User: What is the target, and where does the binder sit?

Expert: It is a UDENN domain-containing protein from Pentapetalae. A 63-residue helical minibinder lies against a site made of helices, strands and loops. All structures and binding outcomes here are computational estimates, not measurements.

User: The target sequence is: MARIFEYFVMCGIGPEIRTLYEEKGFHGTGIMYLPSLLDQYPPSDHKLYSSPPPQLPTCVLPAGVAFYSSGFDSNDPSTFPRSYPIVLTDGDGSKIYVSCIAFRDPVSEDIAEAYHIPANSFADKCICLVSRSPSFNVLRTSLEEIFMLCFSSSGSR

The starting binder is: DLIKAFKEDIEEWEELAKDNPEAQKQVKALKKAFKKLEKDEDNPEVVRNFLRYYTYFWFYFLP

Predicted complex (target, then binder):
């Protein structure tokens, strides 16, 4: 199978919340939390596609994940989605090329209730499209289309 | 090259779609966008429109 995309992943706050210092639970806003792999496509057992490296979440969110009291606000540039490339090198010198969009996403009600996180909170989430080809313009454009379809304020979340 | 890779994917995806009417509809639209891409591959709007259909199919209709 010819492949331009290797896989799509989501990284962010997982069902087990830990600080960057690996303390369990929610310790308030103003500190950073460990990112987790939230989802991947194709699924990890797909025979025709490779799996993401285990360190991918920390590579794409190297400062960790913060919690916020508000999401996107067109009057506040710090709330805007950010697009950026990452290149990772594996042990044999081969490279994978990662296009990323990081944005504020609502914390699910289940997680907020379980950890006593304030209602209507947001956290950093990063979506990634990965290739073995350095076609970053294709990767970025394609990932922007995924973002618009699935994560923008189109009236459904 | 990238155009050849896209064409090979679309041909494979057309075969995968033959038992799914919604996928057939989407691969037809993708093929139309690909023909425009072949004629004007340096136009950013044509590239983005093609990638919208290509990425949508890849994400929603592959097994």
């Amino acid at each position: 199978m010819a492949r331009i995309f290797e896989y799509f992943v989501m990284c962010g706050i997982g069902p087990e919340i830990r600080t960057l210092y690996e303390e369990k639970g929610f310790h308030g806003t103003g500190i950073m939390y460990l990112p987790s792999l939230l989802d991947q496509y194709p699924p990890s057992d797909h025979k025709l596609y490779s799996s993401p490296p285990p360190q991918l979440p920390t590579c794409v969110l190297p400062a960790g994940v913060a919690f916020y009291s508000s999401g996107f606000d067109s009057n506040d540039p710090s709330t805007f989605p950010r697009s950026y490339p990452i290149v990772l090198t594996d042990g044999d010198g081969s490279k994978i090329y990662v296009s990323c969009i990081a944005f504020r996403d609502p914390v699910s009600e289940d997680i907020a209730e379980a950890y006593h996180i304030p209602a209507n909170s947001f956290a950093d989430k990063c979506i990634c499209l990965v290739s073995r080809s350095p076609s970053f313009n294709v990767l970025r454009t394609s990932l922007e289309e995924i973002f618009m379809l699935c994560f923008s304020s189109s009236g459904s979340r | 090259d990238l155009i050849k890779a896209f064409k090979e994917d679309i041909e494979e995806w057309e075969e995968l779609a033959k038992d799914n009417p919604e996928a057939q509809k989407q691969v037809k639209a993708l093929k139309k966008a690909f023909k425009k891409l072949e004629k004007d591959e340096d136009n950013p709007e044509v590239v983005r429109n093609f990638l919208r259909y290509y990425t949508y199919f890849w994400f929603y209709f592959l097994p």

Is binding better after the binder mutations Ala5→Leu, Asp9→Leu and Thr55→Met?

Expert: No, it is predicted to be worse, so the start remains the working design. In helix 1, Ala5 rests on target Ile4 and Asp9 grazes it; in helix 3, Thr55 meets target Phe5 and Ser142. Larger side chains may crowd these spots, but the variant cannot be placed reliably.

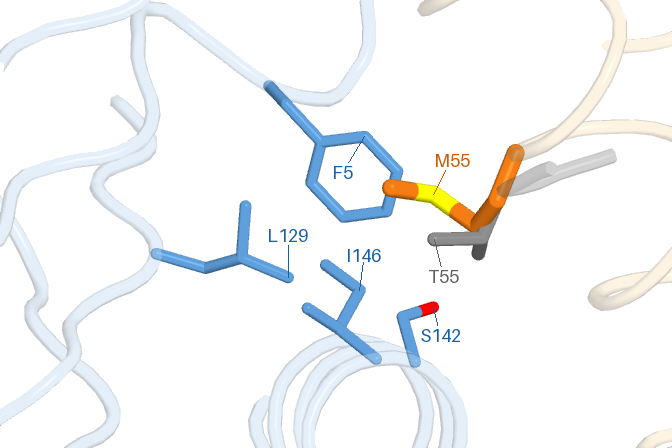
Thr55→Met, with the old side chain gray, the new one orange, and target residues including Phe5 and Ser142 blue. Here and below, any dashes link polar atoms that lie close in one sampled model; some don't hold up in repeat predictions, and the text doesn't count them.

User: Are Tyr54→Phe, Thr55→Ile and Trp58→Phe favourable?

Expert: No, they are predicted to be unfavourable. Tyr54 and Thr55 contact target Phe5, while Trp58 spans target Phe5, Tyr7, Phe8, Tyr41, Pro42 and Leu129. A smaller ring probably covers less of this aromatic patch, though the new contacts are uncertain.

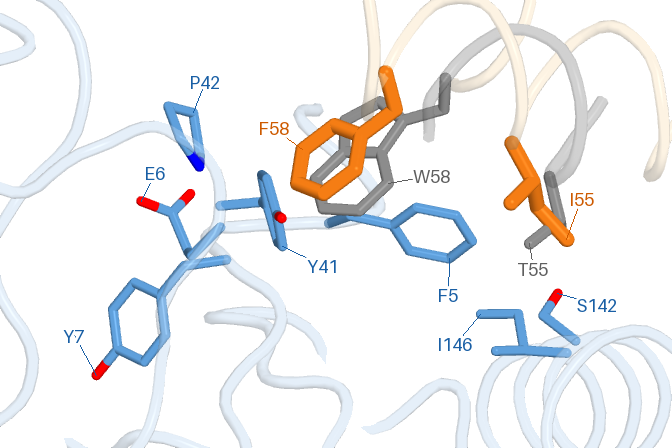
Trp58→Phe and Thr55→Ile, with target Phe5, Tyr7 and Tyr41.

User: Do Phe6→Lys, Tyr54→Asn and Tyr60→Phe enhance affinity?

Expert: No, predicted affinity is greatly diminished, and no dependable pose emerges. Phe6 and Tyr54 cover target Ile4 and Phe5, greasy surfaces that polar replacements may suit poorly. Tyr60 only brushes target Cys150.

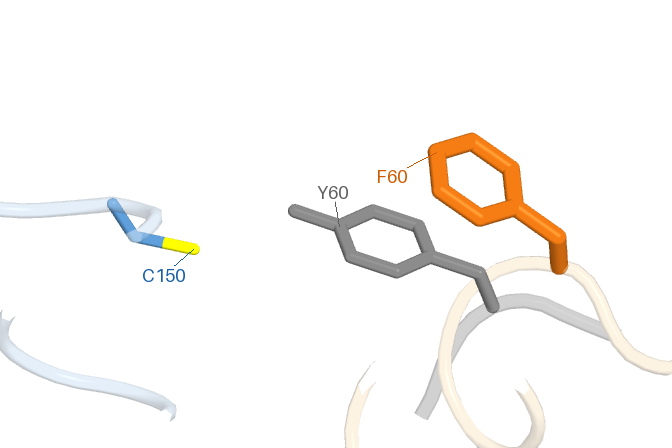
Tyr60→Phe, overlaid on the earlier pose beside target Cys150.

User: Do Phe59→Leu and Tyr60→Asn make the association less stable?

Expert: No, the modelled association becomes more stable, and this becomes the working design. Phe59 contacts target Phe8 and Tyr41; Leu59 meets target Tyr41 and Ile146 and adds a backbone hydrogen bond to that tyrosine. Branched leucine may fit better here. Position 60 shifts its faint contact from target Cys150 to Tyr41. Binder Leu62 trades its backbone bond for packing against target Tyr41 and Tyr49.

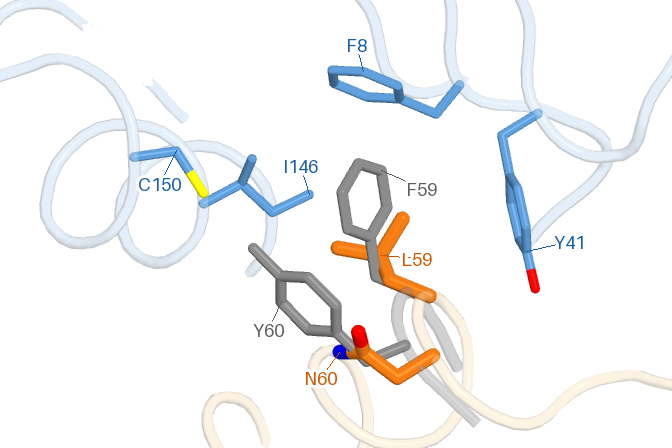
Phe59→Leu and Tyr60→Asn, with target Phe8, Tyr41 and Ile146.

User: Is binding better after Tyr56→Phe, Phe61→Val and Leu62→Tyr?

Expert: Yes, predicted binding is far better, and all three carry forward. Tyr56 has no steady contact by now, whereas Phe56 lies against target Glu145, Ile146, Leu149 and Cys150, a mostly nonpolar patch that may prefer a ring without a hydroxyl. In the binder's tail, Tyr62 keeps target Tyr41 and Tyr49 and adds Pro42 and His46. Val61 and Tyr62 gain backbone bonds to target Tyr41, while Pro63 loses one to target His46.

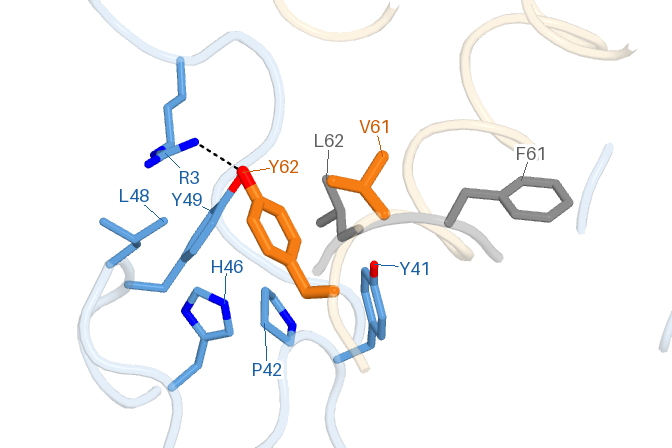
Leu62→Tyr and Phe61→Val, with target Tyr41, Pro42, His46 and Tyr49.

User: Do Phe6→Tyr, Leu51→His and Tyr54→Leu favour binding?

Expert: No, they are predicted to be strongly unfavourable. Phe6 touches target Ile4 and Val138, Leu51 target Val138 and Thr141, and Tyr54 target Phe5. Added polarity around that valine may be costly, but the variant's placement is unresolved.

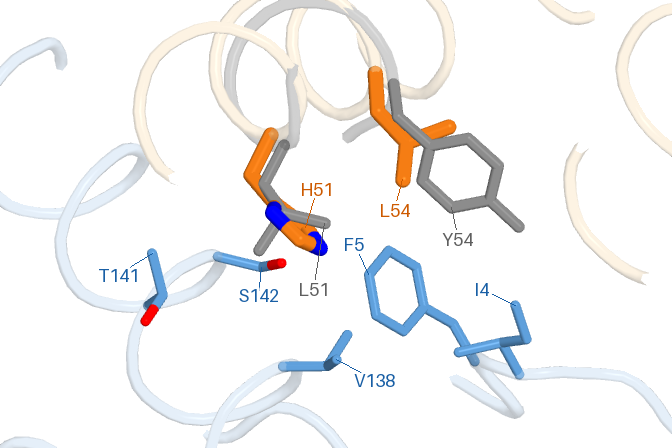
Leu51→His and Tyr54→Leu, overlaid on the earlier pose near target Phe5 and Val138.

User: Is affinity enhanced by Arg52→Asn, Leu59→Tyr and Tyr62→Lys?

Expert: No, computed affinity falls sharply, with no trustworthy pose. Asparagine cannot keep Arg52's salt bridge to target Glu145, tyrosine may overfill Leu59's space, and lysine lacks Tyr62's ring.

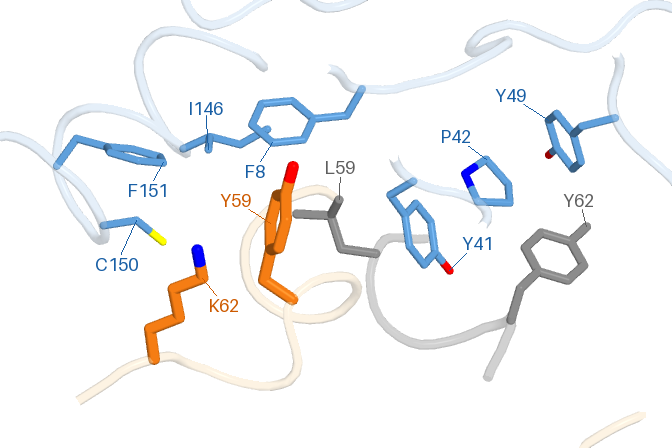
Tyr62→Lys and Leu59→Tyr, overlaid on the earlier pose near target Phe8, Tyr41 and Tyr49.

User: Do Arg52→Tyr, Thr55→Tyr and Tyr62→Ile destabilise the association?

Expert: Yes, it is predicted to be much less stable. Thr55 tucks against target Phe5 and Ile146 and hydrogen-bonds to target Ser142, where tyrosine is probably too bulky. The charge at 52 and ring at 62 also go, and the new arrangement is unclear.

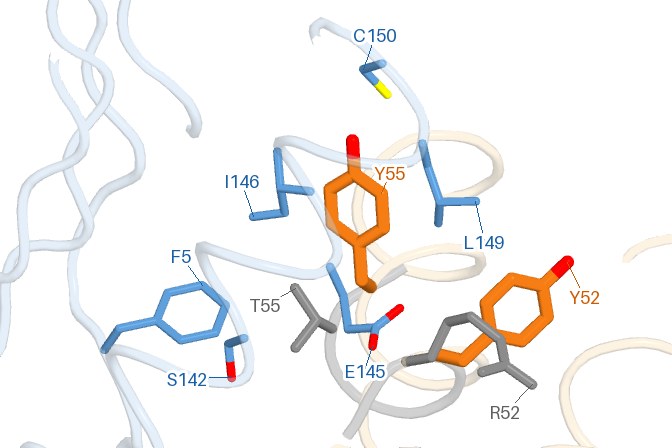
Thr55→Tyr and Arg52→Tyr, with target Phe5, Ser142 and Glu145.

User: Is binding better with Glu8→Ile, Tyr54→Pro and Tyr62→Pro?

Expert: No, it is expected to be far worse, with no reliable placement. Glu8 merely skims target Met1, but the prolines replace two contacting rings, and Pro54 probably distorts helix 3.

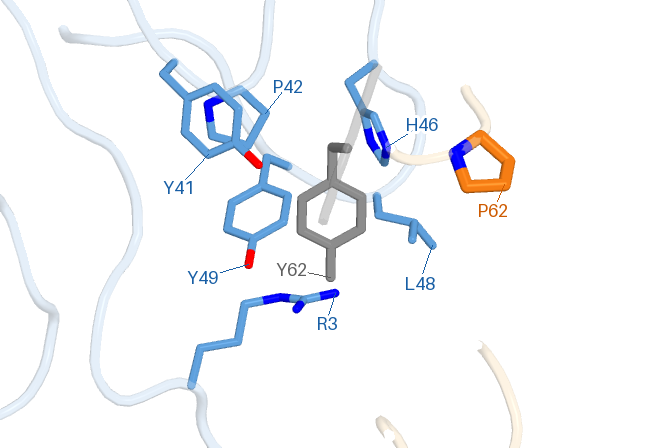
Tyr62→Pro, overlaid on the earlier pose near target Tyr41 and Tyr49.

User: Is a step with Ile3→Val, Asp19→Gly and Gln24→Glu favourable?

Expert: It is predicted to be neutral and is not kept. None of these positions holds a lasting target contact, before or after.

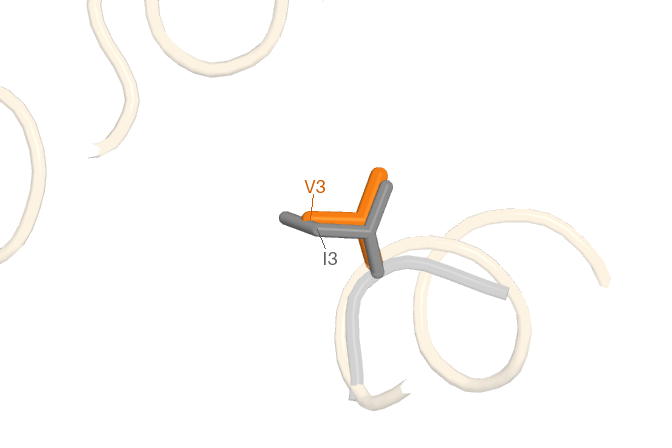
Ile3→Val, with no target residue close enough to draw.

User: Do Leu51→Val, Arg52→Lys and Tyr62→Trp enhance affinity?

Expert: No, modelled affinity is much diminished. Each mutation preserves the chemical class of an interface residue, so size and shape may matter too, though there is no firm pose to show how.

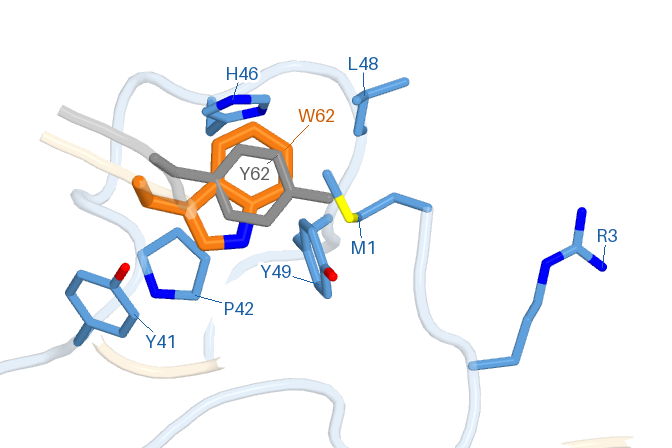
Tyr62→Trp, with target Tyr41, His46 and Tyr49.

User: Do Arg52→Tyr and Tyr62→Glu make the association less stable?

Expert: Yes, far less stable in the prediction. Tyr52 retains contact with target Glu145 and Leu149 but loses the salt bridge. Glu62 only grazes target Tyr41, giving up the ring's packing and the backbone bond. Either loss could contribute.

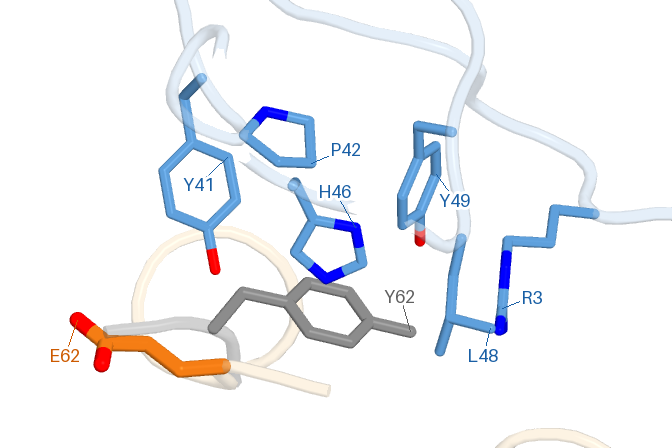
Tyr62→Glu, with target Tyr41, Pro42 and Tyr49.

User: Is binding better after Leu2→Met, Phe6→Leu and Tyr62→Ser?

Expert: No, predicted binding is far worse. Leu2 rests on target Ser135, while Phe6 and Tyr62 cover separate patches. Removing both rings plausibly sacrifices packing, but the new contacts cannot be assigned.

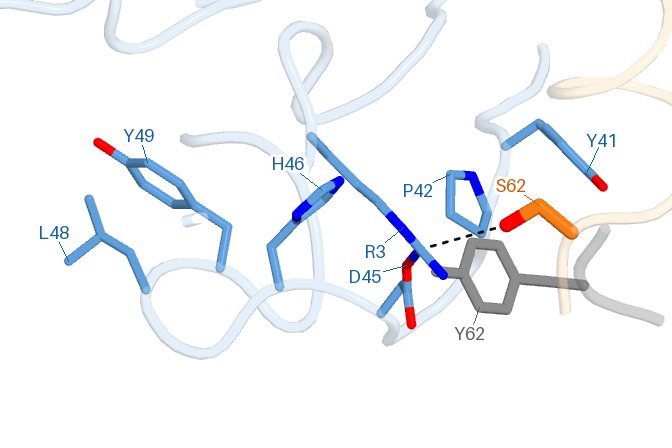
Tyr62→Ser, with target Tyr41, His46 and Tyr49.

User: Are Leu2→Glu, Asp9→Ser and Tyr62→Ala favourable?

Expert: No, they are computed to be very unfavourable. Glu2 adds a hydrogen bond to target Ser135, and Ser9 loses a faint contact. Ala62 keeps target Tyr41 but not Pro42, His46 or Tyr49, and binder Val61 loses its backbone bond. The tail's losses seem to outweigh the gain.

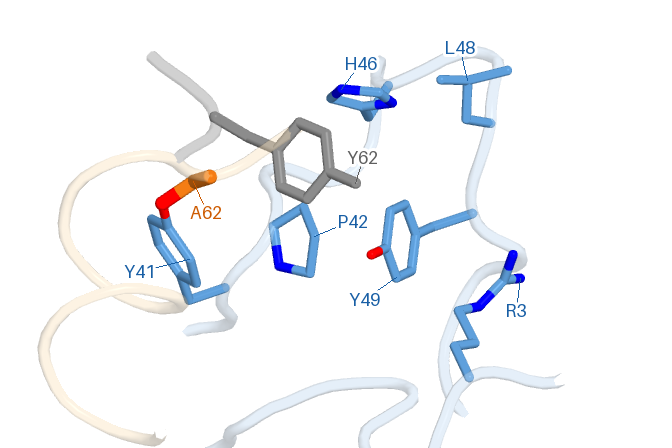
Tyr62→Ala, with target Tyr41, Pro42, His46 and Tyr49.

User: Do Ile3→Val, Asp9→Gln and Pro63→Ala enhance affinity?

Expert: Yes, predicted affinity is enhanced, and all three join the working design. Position 3 still has no steady partner. Light contacts move from target Ile4 to Ala2 and Arg3 for Gln9, and from target Pro43 to Tyr41 for Ala63. Binder Ala5 leaves target Ile4. These shifts do not explain the gain.

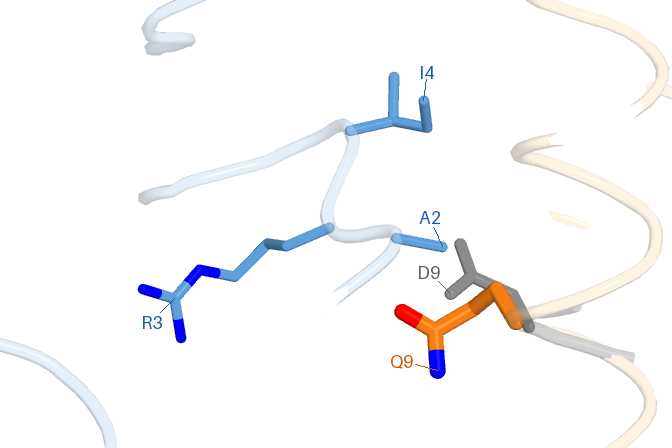
Asp9→Gln, with target Ala2, Arg3 and Ile4.

User: Do Arg48→Tyr, Leu51→His and Leu59→Val destabilise the association?

Expert: Yes, its predicted stability drops steeply, and the pose is uncertain. Although near target Arg140, Arg48 forms salt bridges with target Glu144 and Glu145, which tyrosine cannot replace. Both leucines' nonpolar packing may also suffer.

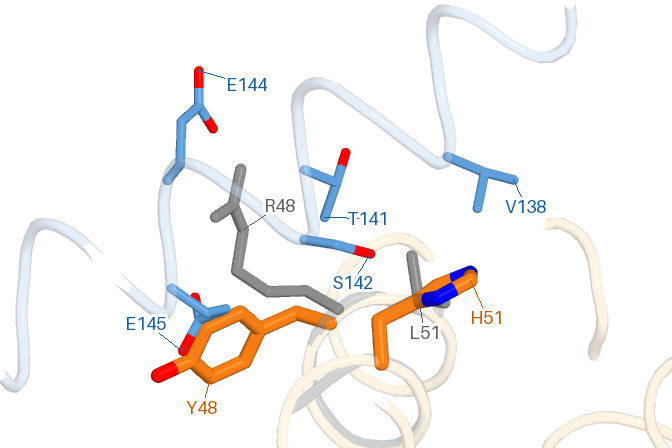
Arg48→Tyr and Leu51→His, overlaid on the earlier pose near target Val138, Glu144 and Glu145.

User: Is binding better after Val61→Phe and Tyr62→Ala?

Expert: No, it is modelled as far worse. Both positions lose their backbone bonds to target Tyr41, which Ala62 scarcely reaches, and binder Leu2 leaves target Ser135. New contacts from Ala63 to target Tyr41 and from Tyr54 to target Ile4 apparently cannot compensate.

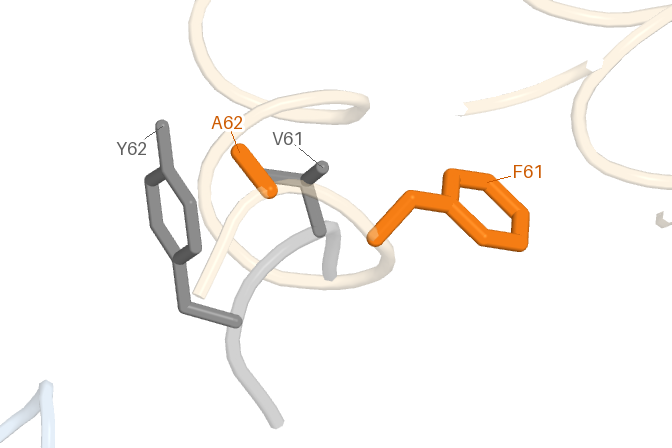
Tyr62→Ala and Val61→Phe, with the old binder overlaid on the new pose and no target residue near enough to draw.

User: Are Phe6→Thr, Arg52→Ile and Tyr54→Ser favourable?

Expert: No, the prediction is strongly unfavourable, with no settled pose. Small polar residues probably uncover target Ile4, Phe5 and Val138, and isoleucine may not match Arg52's reach to target Glu145 and Leu149.

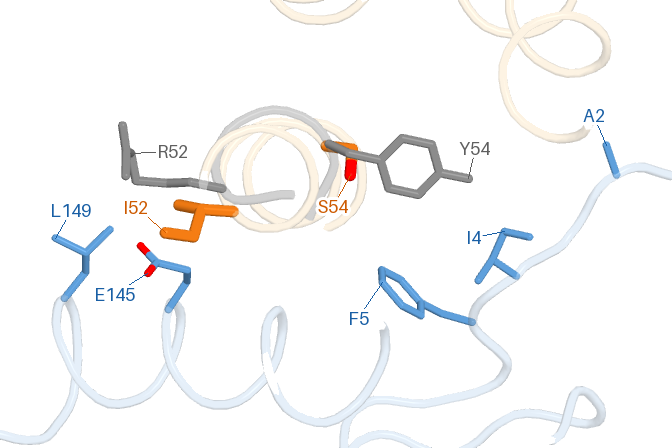
Arg52→Ile and Tyr54→Ser, overlaid on the earlier pose near target Phe5, Glu145 and Leu149.

User: Do Leu2→Phe, Phe56→Met and Leu59→Lys enhance affinity?

Expert: No, expected affinity is greatly diminished. Lys59 would bring charge among target Phe8, Tyr41 and Ile146, Met56 removes a ring, and Phe2 adds bulk near target Ser135. Without a reliable pose, these remain possible causes.

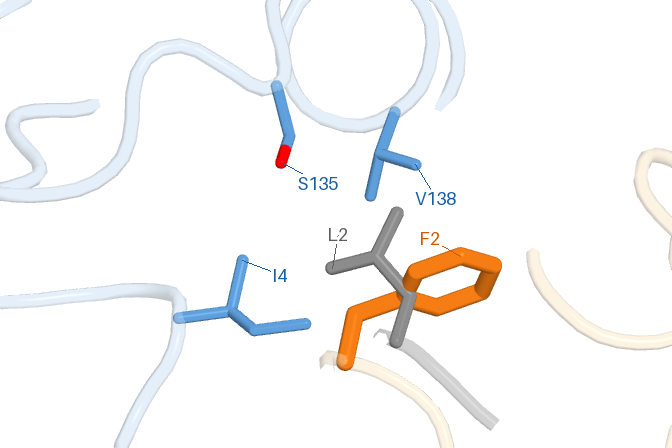
Leu2→Phe, with target Ile4, Ser135 and Val138.

User: Which design is best overall?

Expert: The one carrying Ile3→Val, Asp9→Gln, Tyr56→Phe, Phe59→Leu, Tyr60→Asn, Phe61→Val, Leu62→Tyr and Pro63→Ala. Its interface is confidently modelled, and it is predicted to bind far better than the start.

Its sequence is: DLVKAFKEQIEEWEELAKDNPEAQKQVKALKKAFKKLEKDEDNPEVVRNFLRYYTFFWLNVYA

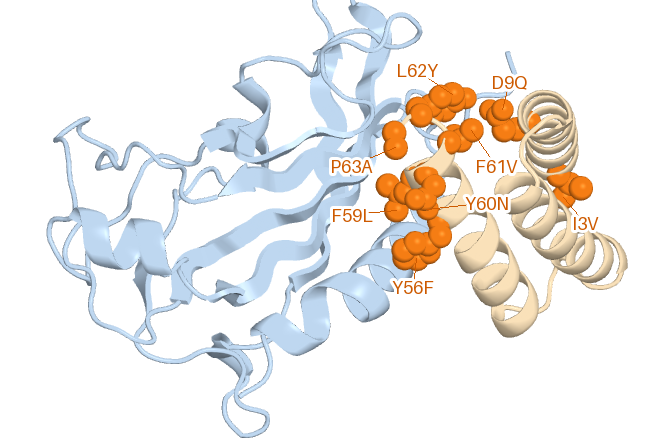
The final complex, with the target pale blue, the binder pale orange and the changed side chains as orange spheres.

User: What does this target want from a binder?

Expert: The predictions favour a mostly nonpolar face on helix 3: Trp58 and Leu59 on the target's aromatic patch, Phe56 near target Leu149, Tyr54 on target Phe5, and compact Thr55 bonding to target Ser142. Phe6 and Leu51 cover target Val138, while Arg48 and Arg52 meet the target's glutamates. In the tail, they favour Tyr62's ring, along with backbone bonds to target Tyr41 from positions 58, 59, 61 and 62.

They argue against bulk at 55, polar replacements for the nonpolar contacts, losing the arginines, proline within helix 3 and replacing Tyr62. Every step combines mutations, so each residue's share is inferred.